# Binder design review: a bacterial HAD superfamily hydrolase

Target, a bacterial HAD superfamily hydrolase: MLDRPLLVFDFDGVIVDGMNEYWWSASAACAQLTGSQPPSSSEGVPAAFRALRPWIHHGWEMVLMAALLQDRDGLLQRLGVNAFVEAYSDHCSQALQARGWTAPQLQQALEQVRQDAVASHRGDWLARHQPFSGVPERLRSLADDGVDWAVLTTKGRRFTAELLDGFDLHPSLLFGHEDGTKPEVLLRLKSQRPLRGFVEDRRPTLETVLATPGLEAVPCFLADWGYLRPVDRDGLPQGIALLGLSRLASPLAEWP

Starting binder: MNFDDFSDEFEAYEAFRELMQEYMKERGSDMDEDIIYEFYKDFRKNYPNSIDSLADFLEFFMV

Computed backbone of the complex, before any changes:
Amino acid sequence: MLDRPLLVFDFDGVIVDGMNEYWWSASAACAQLTGSQPPSSSEGVPAAFRALRPWIHHGWEMVLMAALLQDRDGLLQRLGVNAFVEAYSDHCSQALQARGWTAPQLQQALEQVRQDAVASHRGDWLARHQPFSGVPERLRSLADDGVDWAVLTTKGRRFTAELLDGFDLHPSLLFGHEDGTKPEVLLRLKSQRPLRGFVEDRRPTLETVLATPGLEAVPCFLADWGYLRPVDRDGLPQGIALLGLSRLASPLAEWP
Amino acid sequence: MNFDDFSDEFEAYEAFRELMQEYMKERGSDMDEDIIYEFYKDFRKNYPNSIDSLADFLEFFMV
């Protein structure tokens, strides 16, 4: 009974495109904070919000970006996305101060909106998530390449399992943030079975993995279809290869 | 980890800050210590008994 090699995938920005949910929850939280109405769902995710996503790390930042995008006199409107992201943290601090807001206040509003949606409108919440084109088909075919696959995510395990079930996707293993940091989980997995690779859309995460004693030789793949800043593709260190959707679909032996 | 295991509030904050900084480092994020302290105060209000609830907090804290 030998375990097959394991190919490990991040979830958000690799398997699932959550932009509809990010925008919906952020704009709903913003509407609660301001006593206004959220934007019409028929307008879709603003291009500027999608362009900002690679810089957004925490939920409160999404709420702040939604506020800035809906403020016709706001800093983001005056600067544009490119100039805004050049001093992202300073501009976020200025925007919080200008509104008399705190980051925890925004985070709490987001948590409330999401908890209510998951509890009372679960079907609508699930429907705001969709897999990236071609990814489900490839994941289902990995057994033909002689590997098992797993999900390793900072999202909660239960939410992730529900989304995977909704996509009819069945990893051999699923690890949420409850299971430890990504390097810690990867070290445990490596001690139990061969790791064929780790696919992630956040370059700093891959760099942290490769800098971890015991993980230096794990093949790391930067998912080119995910939430990448333009600079994330520049000067990739040895051990990290850029992986596009067409290459994802090819046999594992052809991966870089 | 339970907040009652700490000798005082400062020791509990330091443990929280270190855990938050570990999670943020993995994601390539940096956060002002004043903001981390504001989150500590909010976390203690909403999860008064255990830092184990940090996992539940992180579910919504991360994007």

All structures and outcomes here come from computation, with no laboratory measurement behind them.

## 1. F39L and F57L

This design replaced phenylalanines in the binder's second and third helices with leucine. The starting sequence could not be placed reliably on the target, so its residues had no established contacts. My read on the pair was a probable loss in predicted affinity. The variant's placement was also uncertain, leaving no structural explanation.

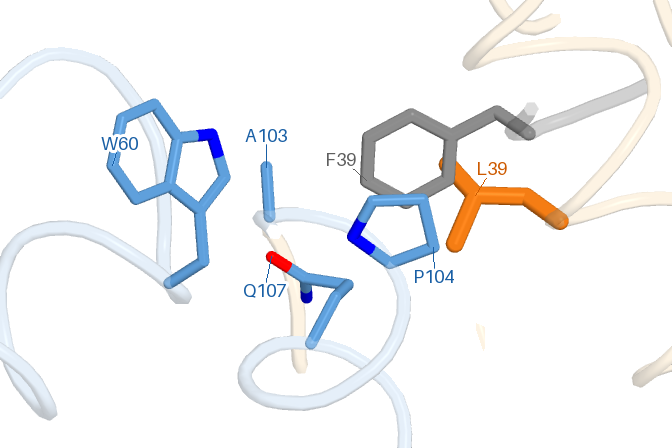
F39L is shown near target W60, A103, P104 and Q107, with the old side chain gray, the new one orange and target residues blue. Each close-up shows one of several predicted models, with close polar atoms joined by dashes; the description keeps to bonds found in a majority of the models.

## 2. E26S, F60H and F61Q

These mutations fell in helix 1, helix 3 and the tail of the still unplaced starting sequence. The predicted outcome was no real change in binding. S26 grazed target P204, and H60 grazed target Q107 and E111. Q61 lay against target H58 and Q107 and made a backbone hydrogen bond with G59, but the parent sequence stayed.

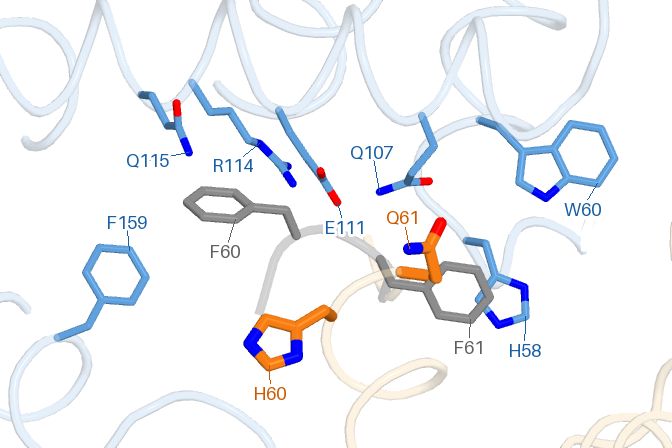
F61Q and F60H are shown with target H58, Q107, E111 and R114.

## 3. Y23W, M31V and F60Y

Two aromatics were exchanged and a loop methionine shortened, none with known contacts. No effect on affinity was expected from the model. W23 rested on target G180 and T181, Y60 met target Q107 and E111, and V31 found no lasting partner. These contacts were not enough to displace the parent sequence.

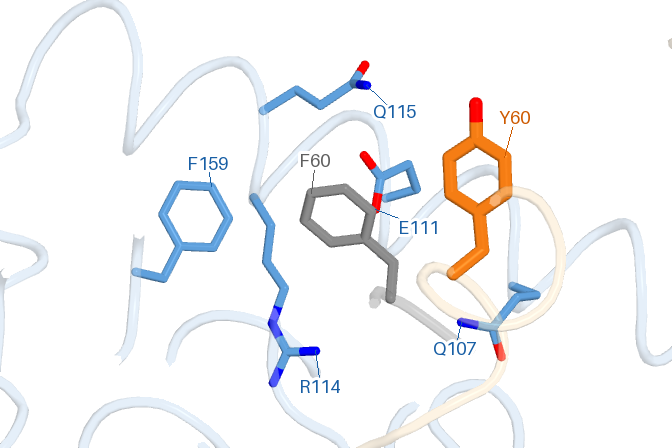
F60Y is shown with target Q107, E111, R114 and F159.

## 4. S29N, F57M and E59D

One loop residue and two in helix 3 changed, again without known contacts. I read the prediction as a probable loss in affinity. The binder remained unplaced, so the cause was unclear.

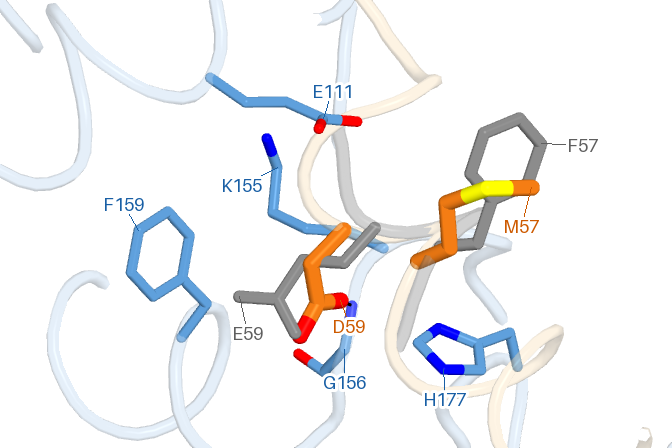
E59D and F57M are shown with target E111, K155, F159 and H177.

## 5. M24H, E38W and F60T

Each helix of the unplaced starting sequence received one mutation. The computed outcome was a loss of binding. No dependable binding arrangement emerged to explain it.

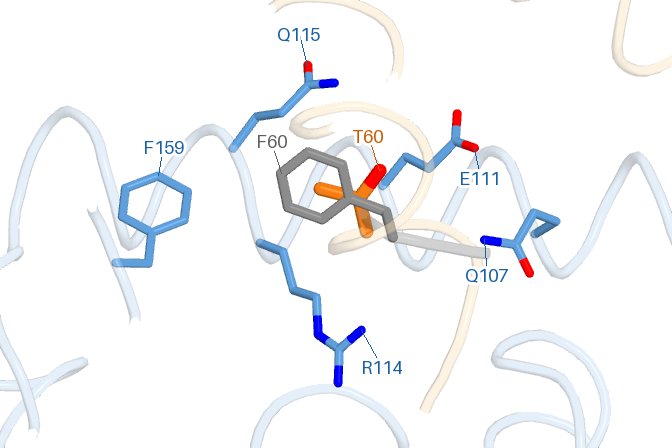
F60T is shown with target Q107, E111, R114 and F159.

## 6. D42Y and F60W

An aspartate in helix 2 became tyrosine and a phenylalanine in helix 3 became tryptophan; neither had established partners. The predicted effect on affinity was strongly beneficial, and this became the parent sequence.

Y42 lay against target P104 and Q108 and hydrogen-bonded to E111. Binder W60 nestled against target E111, R114 and F159, with its backbone bonded to Q107. Both rings plausibly helped anchor the binder along one target helix, and removing the aspartate may have avoided repulsion from target E111. Their contributions were not separated.

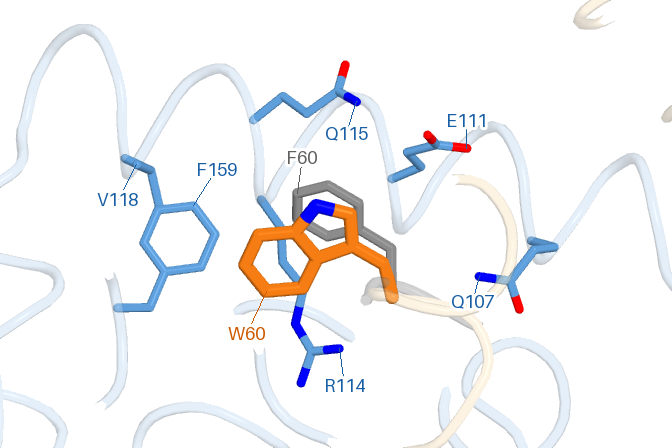
F60W is shown with target Q107, E111, R114, V118 and F159.

## 7. Y23R, R27E and F39Q

In the parent sequence, Y23 had no lasting contact, R27 leaned on target T154, and F39 sat against target W60, A103, P104 and Q107. My read was a probable loss in modelled affinity.

R23 brushed target T181, and the E27 backbone bonded to target H57. Q39 only skimmed the patch that the ring had covered, and binder E26 lost its hold on target T181 through P183. Putting an amide on a largely nonpolar patch was a likely cost.

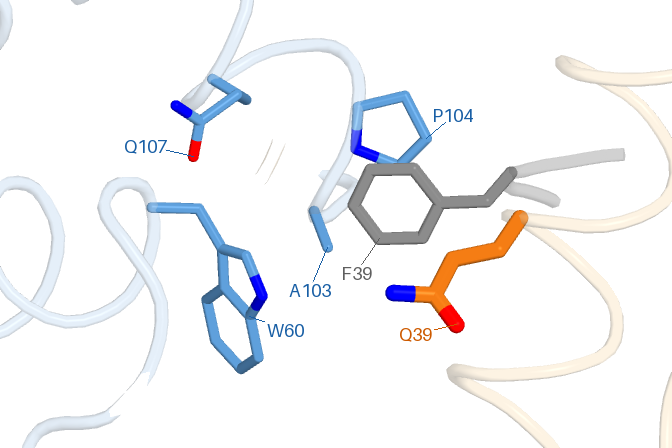
F39Q is shown with target W60, A103, P104 and Q107.

## 8. Y23M, D30L and F39Q

Y23 had no steady partner, loop residue D30 grazed target H58, and F39 covered the patch around target P104. The predicted outcome was a large loss of binding. The binder could no longer be placed reliably. A second loss involving F39Q strengthened the case for that ring, without isolating it.

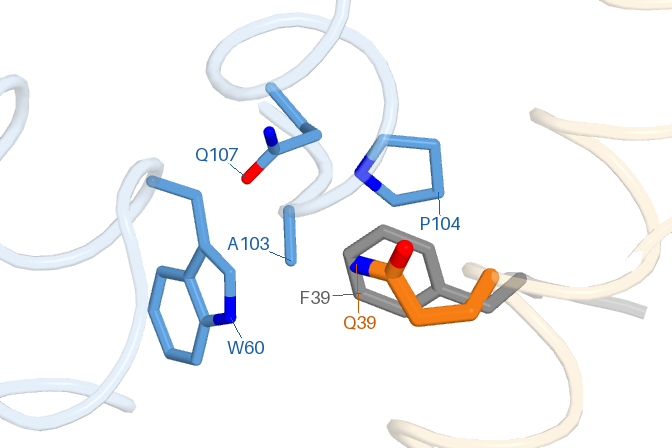
F39Q is shown near target W60, A103, P104 and Q107, with the variant laid onto the parent sequence's pose.

## 9. R27D, K45E and W60F

R27 touched target T154, K45 had no regular partner, and binder W60 met target Q107, E111, R114 and F159. The modelled effect on affinity was negligible, and the parent sequence stayed.

The D27 backbone bonded to target H57, while E45 remained unengaged. F60 kept the Q107 bond and E111 contact but lost R114 and F159. Either the smaller ring sufficed once Y42 was present, or the other mutations offset its cost.

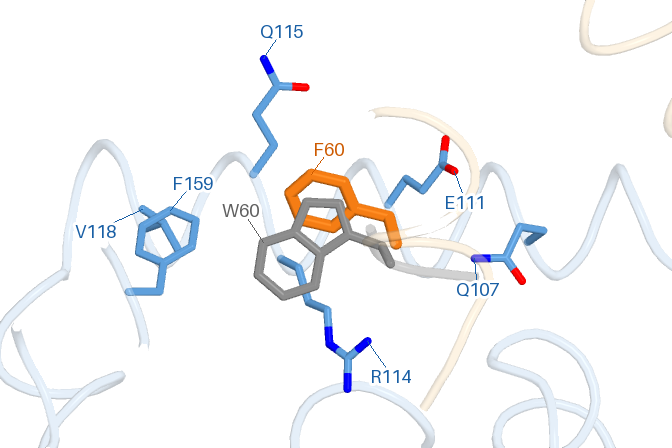
W60F is shown with target Q107, E111, R114 and F159.

## 10. Y23R, K25E and A55Y

Y23 was unengaged, K25 grazed target T208, and A55 in helix 3 just reached target H177. I read this set as a probable gain in predicted affinity, and it became the parent sequence.

Y55 settled against target H177, which R23 also brushed, while E25 still only grazed T208. Binder R27 gained a hydrogen bond to target T154 but came near the like-charged R202. Better coverage of target H177 may have helped, though no single mutation could be credited.

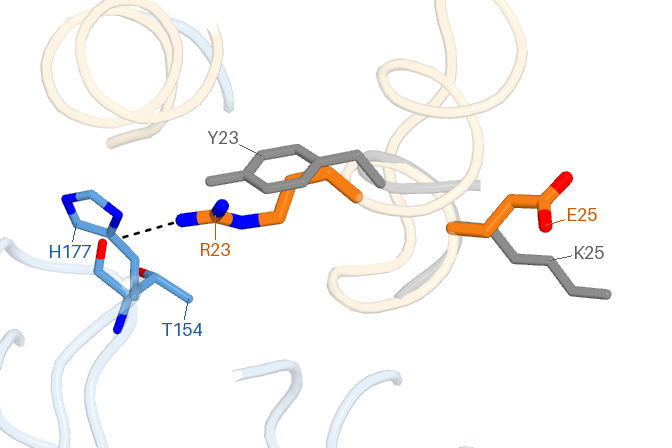
Y23R and K25E are shown with target T154 and H177.

## 11. R27E, R44Q and M62F

R27 bonded to target T154 but lay near target R53 and R202, both also positive. R44 had no steady contact, and binder M62 rested on target H58. The computed outcome was a gain in binding, and all three mutations were carried forward.

E27 both bonded to and lay against target T154, F62 stayed on target H58, and Q44 remained free. Relief of charge repulsion was a plausible reason. However, designs 7 and 9 had also placed an acid at 27 without a gain, so any benefit probably depended on the surrounding sequence.

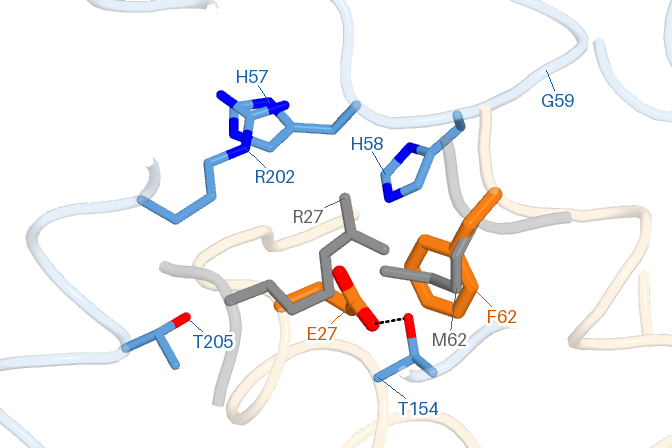
R27E and M62F are shown with target H57, H58, T154 and R202.

## 12. E27S, Y42T and V63Y

E27 held target T154, and Y42 engaged target P104, Q108 and E111. The terminal V63 was tucked among target Y22, R53, I56, H57, H58 and M62, with backbone bonds to H57 and R114. The predicted effect on affinity was strongly detrimental.

S27 lost target T154, T42 lost target E111, and Y63 moved to target D12 and K155. The tyrosine seemed too large for the valine's pocket, but three contact sites were disturbed together.

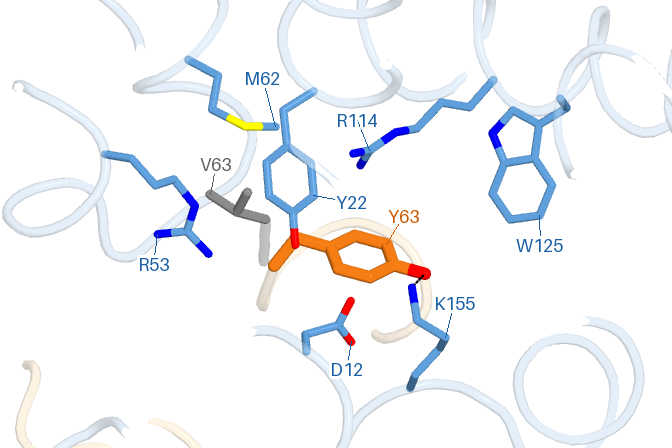
V63Y is shown with target D12, Y22, R53, M62 and K155.

## 13. F6Y, I51S and Y55V

Loop residues F6 and I51 had no lasting target contacts, and Y55 now only grazed target H177. My read was a probable gain in computed affinity, making this the parent sequence.

V55 fitted against target H177 and E178, and binder W60 reached target W125. Y6 and S51 stayed off the interface. A compact side chain may have let helix 3 sit more snugly, although indirect effects from the loops remained possible.

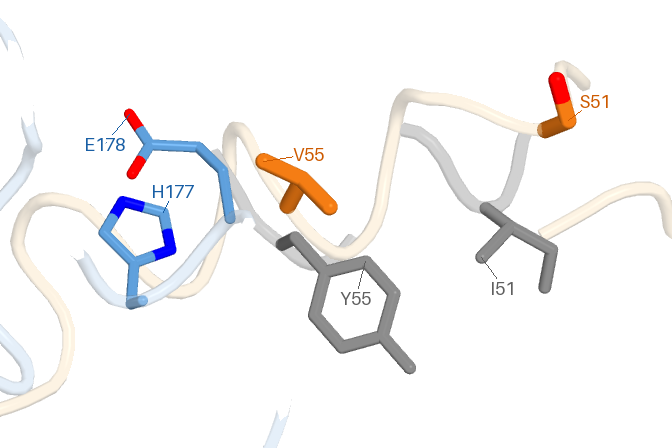
Y55V and I51S are shown with target H177 and E178.

## 14. Y42L, F61H and V63Y

Y42 bonded to target E111, F61 rested on target H58 with a backbone bond to G59, and V63 filled its pocket. The modelled outcome was a large loss of binding.

H61 kept its partners and added a hydrogen bond to target H58. L42, lacking a hydroxyl, touched only target Q107 and Q108. Y63 retained target Y22, R53 and R114 but lost the rest of the pocket. The changes at 42 and 63 looked the likelier costs.

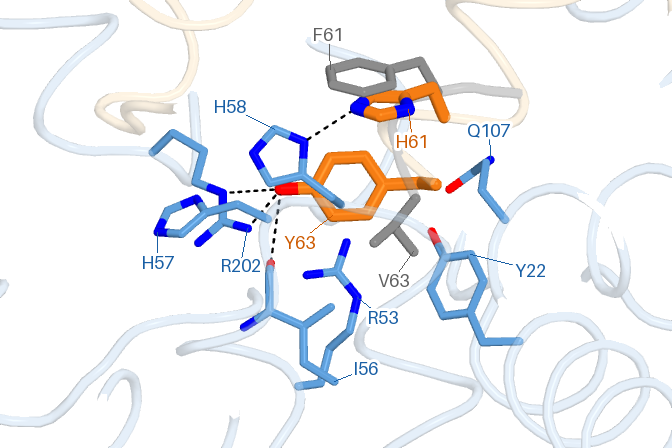
V63Y and F61H are shown with target Y22, R53, I56, H57 and H58.

## 15. E27N, F39I and E59Y

E27 held target T154, and F39 covered its nonpolar patch. E59 touched target F159 and bonded to H177, near the like-charged E178. The expected effect on affinity was severely detrimental.

N27 lost target T154, and I39 kept target A103 and P104 but not W60 or Q107. Y59 reached target W125 and K155 while giving up the H177 bond. The new aromatic contacts apparently could not make up for these losses.

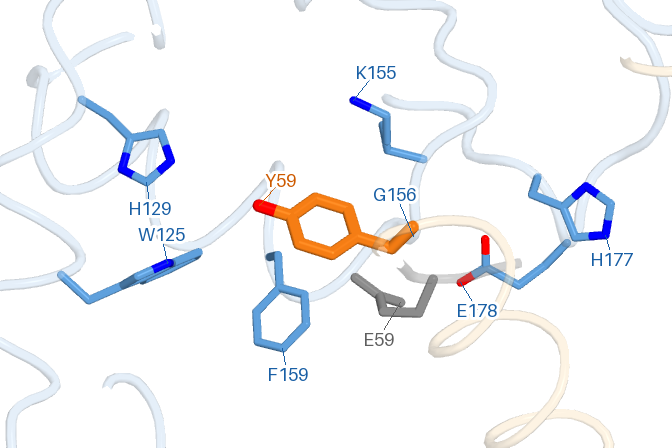
E59Y is shown with target W125, K155, F159, H177 and E178.

## 16. F61N and F62T

Both tail phenylalanines lay against target H58. I read their replacement as a probable large loss in predicted affinity.

N61 kept the backbone bond to target G59 and added another hydrogen bond there, while the T62 backbone bonded to target R114. Neither covered target H58, and binder S29 lost its bond to that histidine. Polar contacts seemed a poor substitute for the rings.

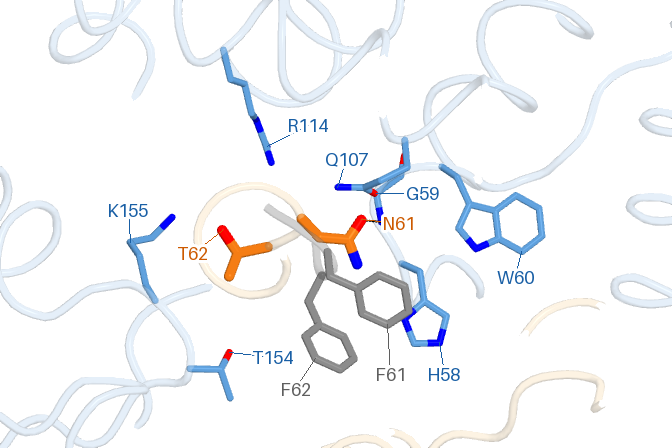
F61N and F62T are shown with target H58, G59, Q107 and R114.

## 17. E27N and M31T

E27 bonded to target T154, and loop residue M31 lay across target H58 and W60. The predicted outcome was a large loss of binding.

Neither replacement kept a steady contact, and binder E22, E26 and V55 also lost contacts. The shorter side chains may have lacked the reach to hold the binder in position.

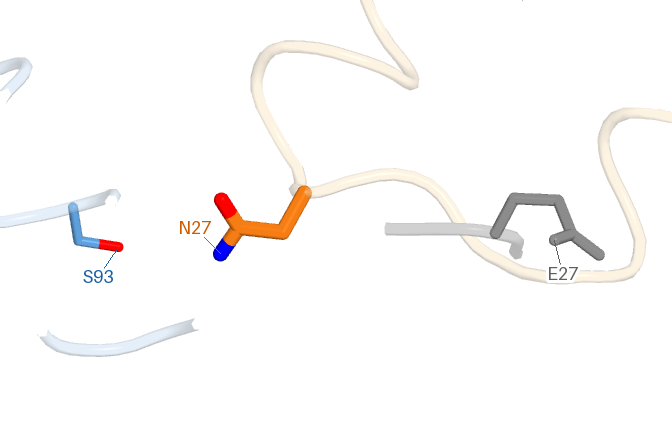
E27N is shown near target S93, with the old binder laid onto the new pose.

## 18. R23E, Y42L and F61N

R23 now bonded to the backbone of target H177 and leaned on T181. Y42 engaged target P104, Q108 and E111, and F61 rested on target H58. The computed effect on affinity was strongly detrimental.

E23 only brushed target T154 and H177, L42 lost target P104 and E111, and N61 traded ring contact with target H58 for a hydrogen bond. Binder E27 gained a salt bridge to target R202 but lost T154, as it also had in design 14. That bridge appeared insufficient to offset the lost contacts.

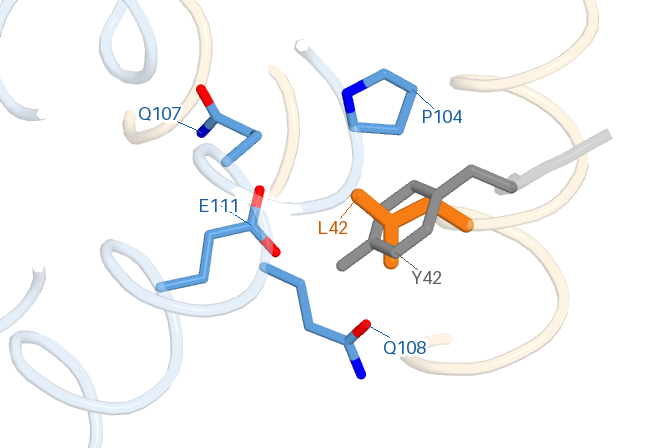
Y42L is shown with target P104, Q107, Q108 and E111.

## What the predictions favored

Design 13 was the best overall, with a confidently modelled interface and far better predicted binding than the start. It carried F6Y, Y23R, K25E, R27E, D42Y, R44Q, I51S, A55V, F60W and M62F.

Final binder: MNFDDYSDEFEAYEAFRELMQERMEEEGSDMDEDIIYEFYKYFQKNYPNSSDSLVDFLEWFFV

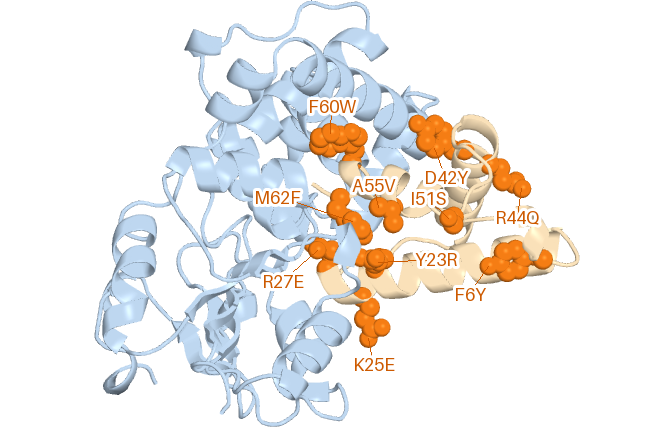
The final complex is shown with the target pale blue, the binder pale orange and side chains differing from the start as orange spheres.

Every design changed several residues, so these preferences are inferences. The predictions favored aromatics along the target's A103 to R114 helix: F39 on the patch formed with target W60, Y42 with a hydroxyl for target E111, and tryptophan at binder position 60, where phenylalanine was tolerated in one combination.

Around target H58 they favored nonpolar cover from M31, F61 and F62, with a small terminal V63 in the neighboring pocket. Target H177 was best served by R23, a compact V55 and the hydrogen bond from E59. E27 suited target T154 and the nearby arginines, while E26 held target T181, K182 and T205.

The predictions disfavored sets that enlarged V63, removed the ring at 39 or 42, made both tail phenylalanines polar, or replaced E27 with a short neutral residue. New hydrogen bonds or salt bridges did not rescue designs that gave up these contacts.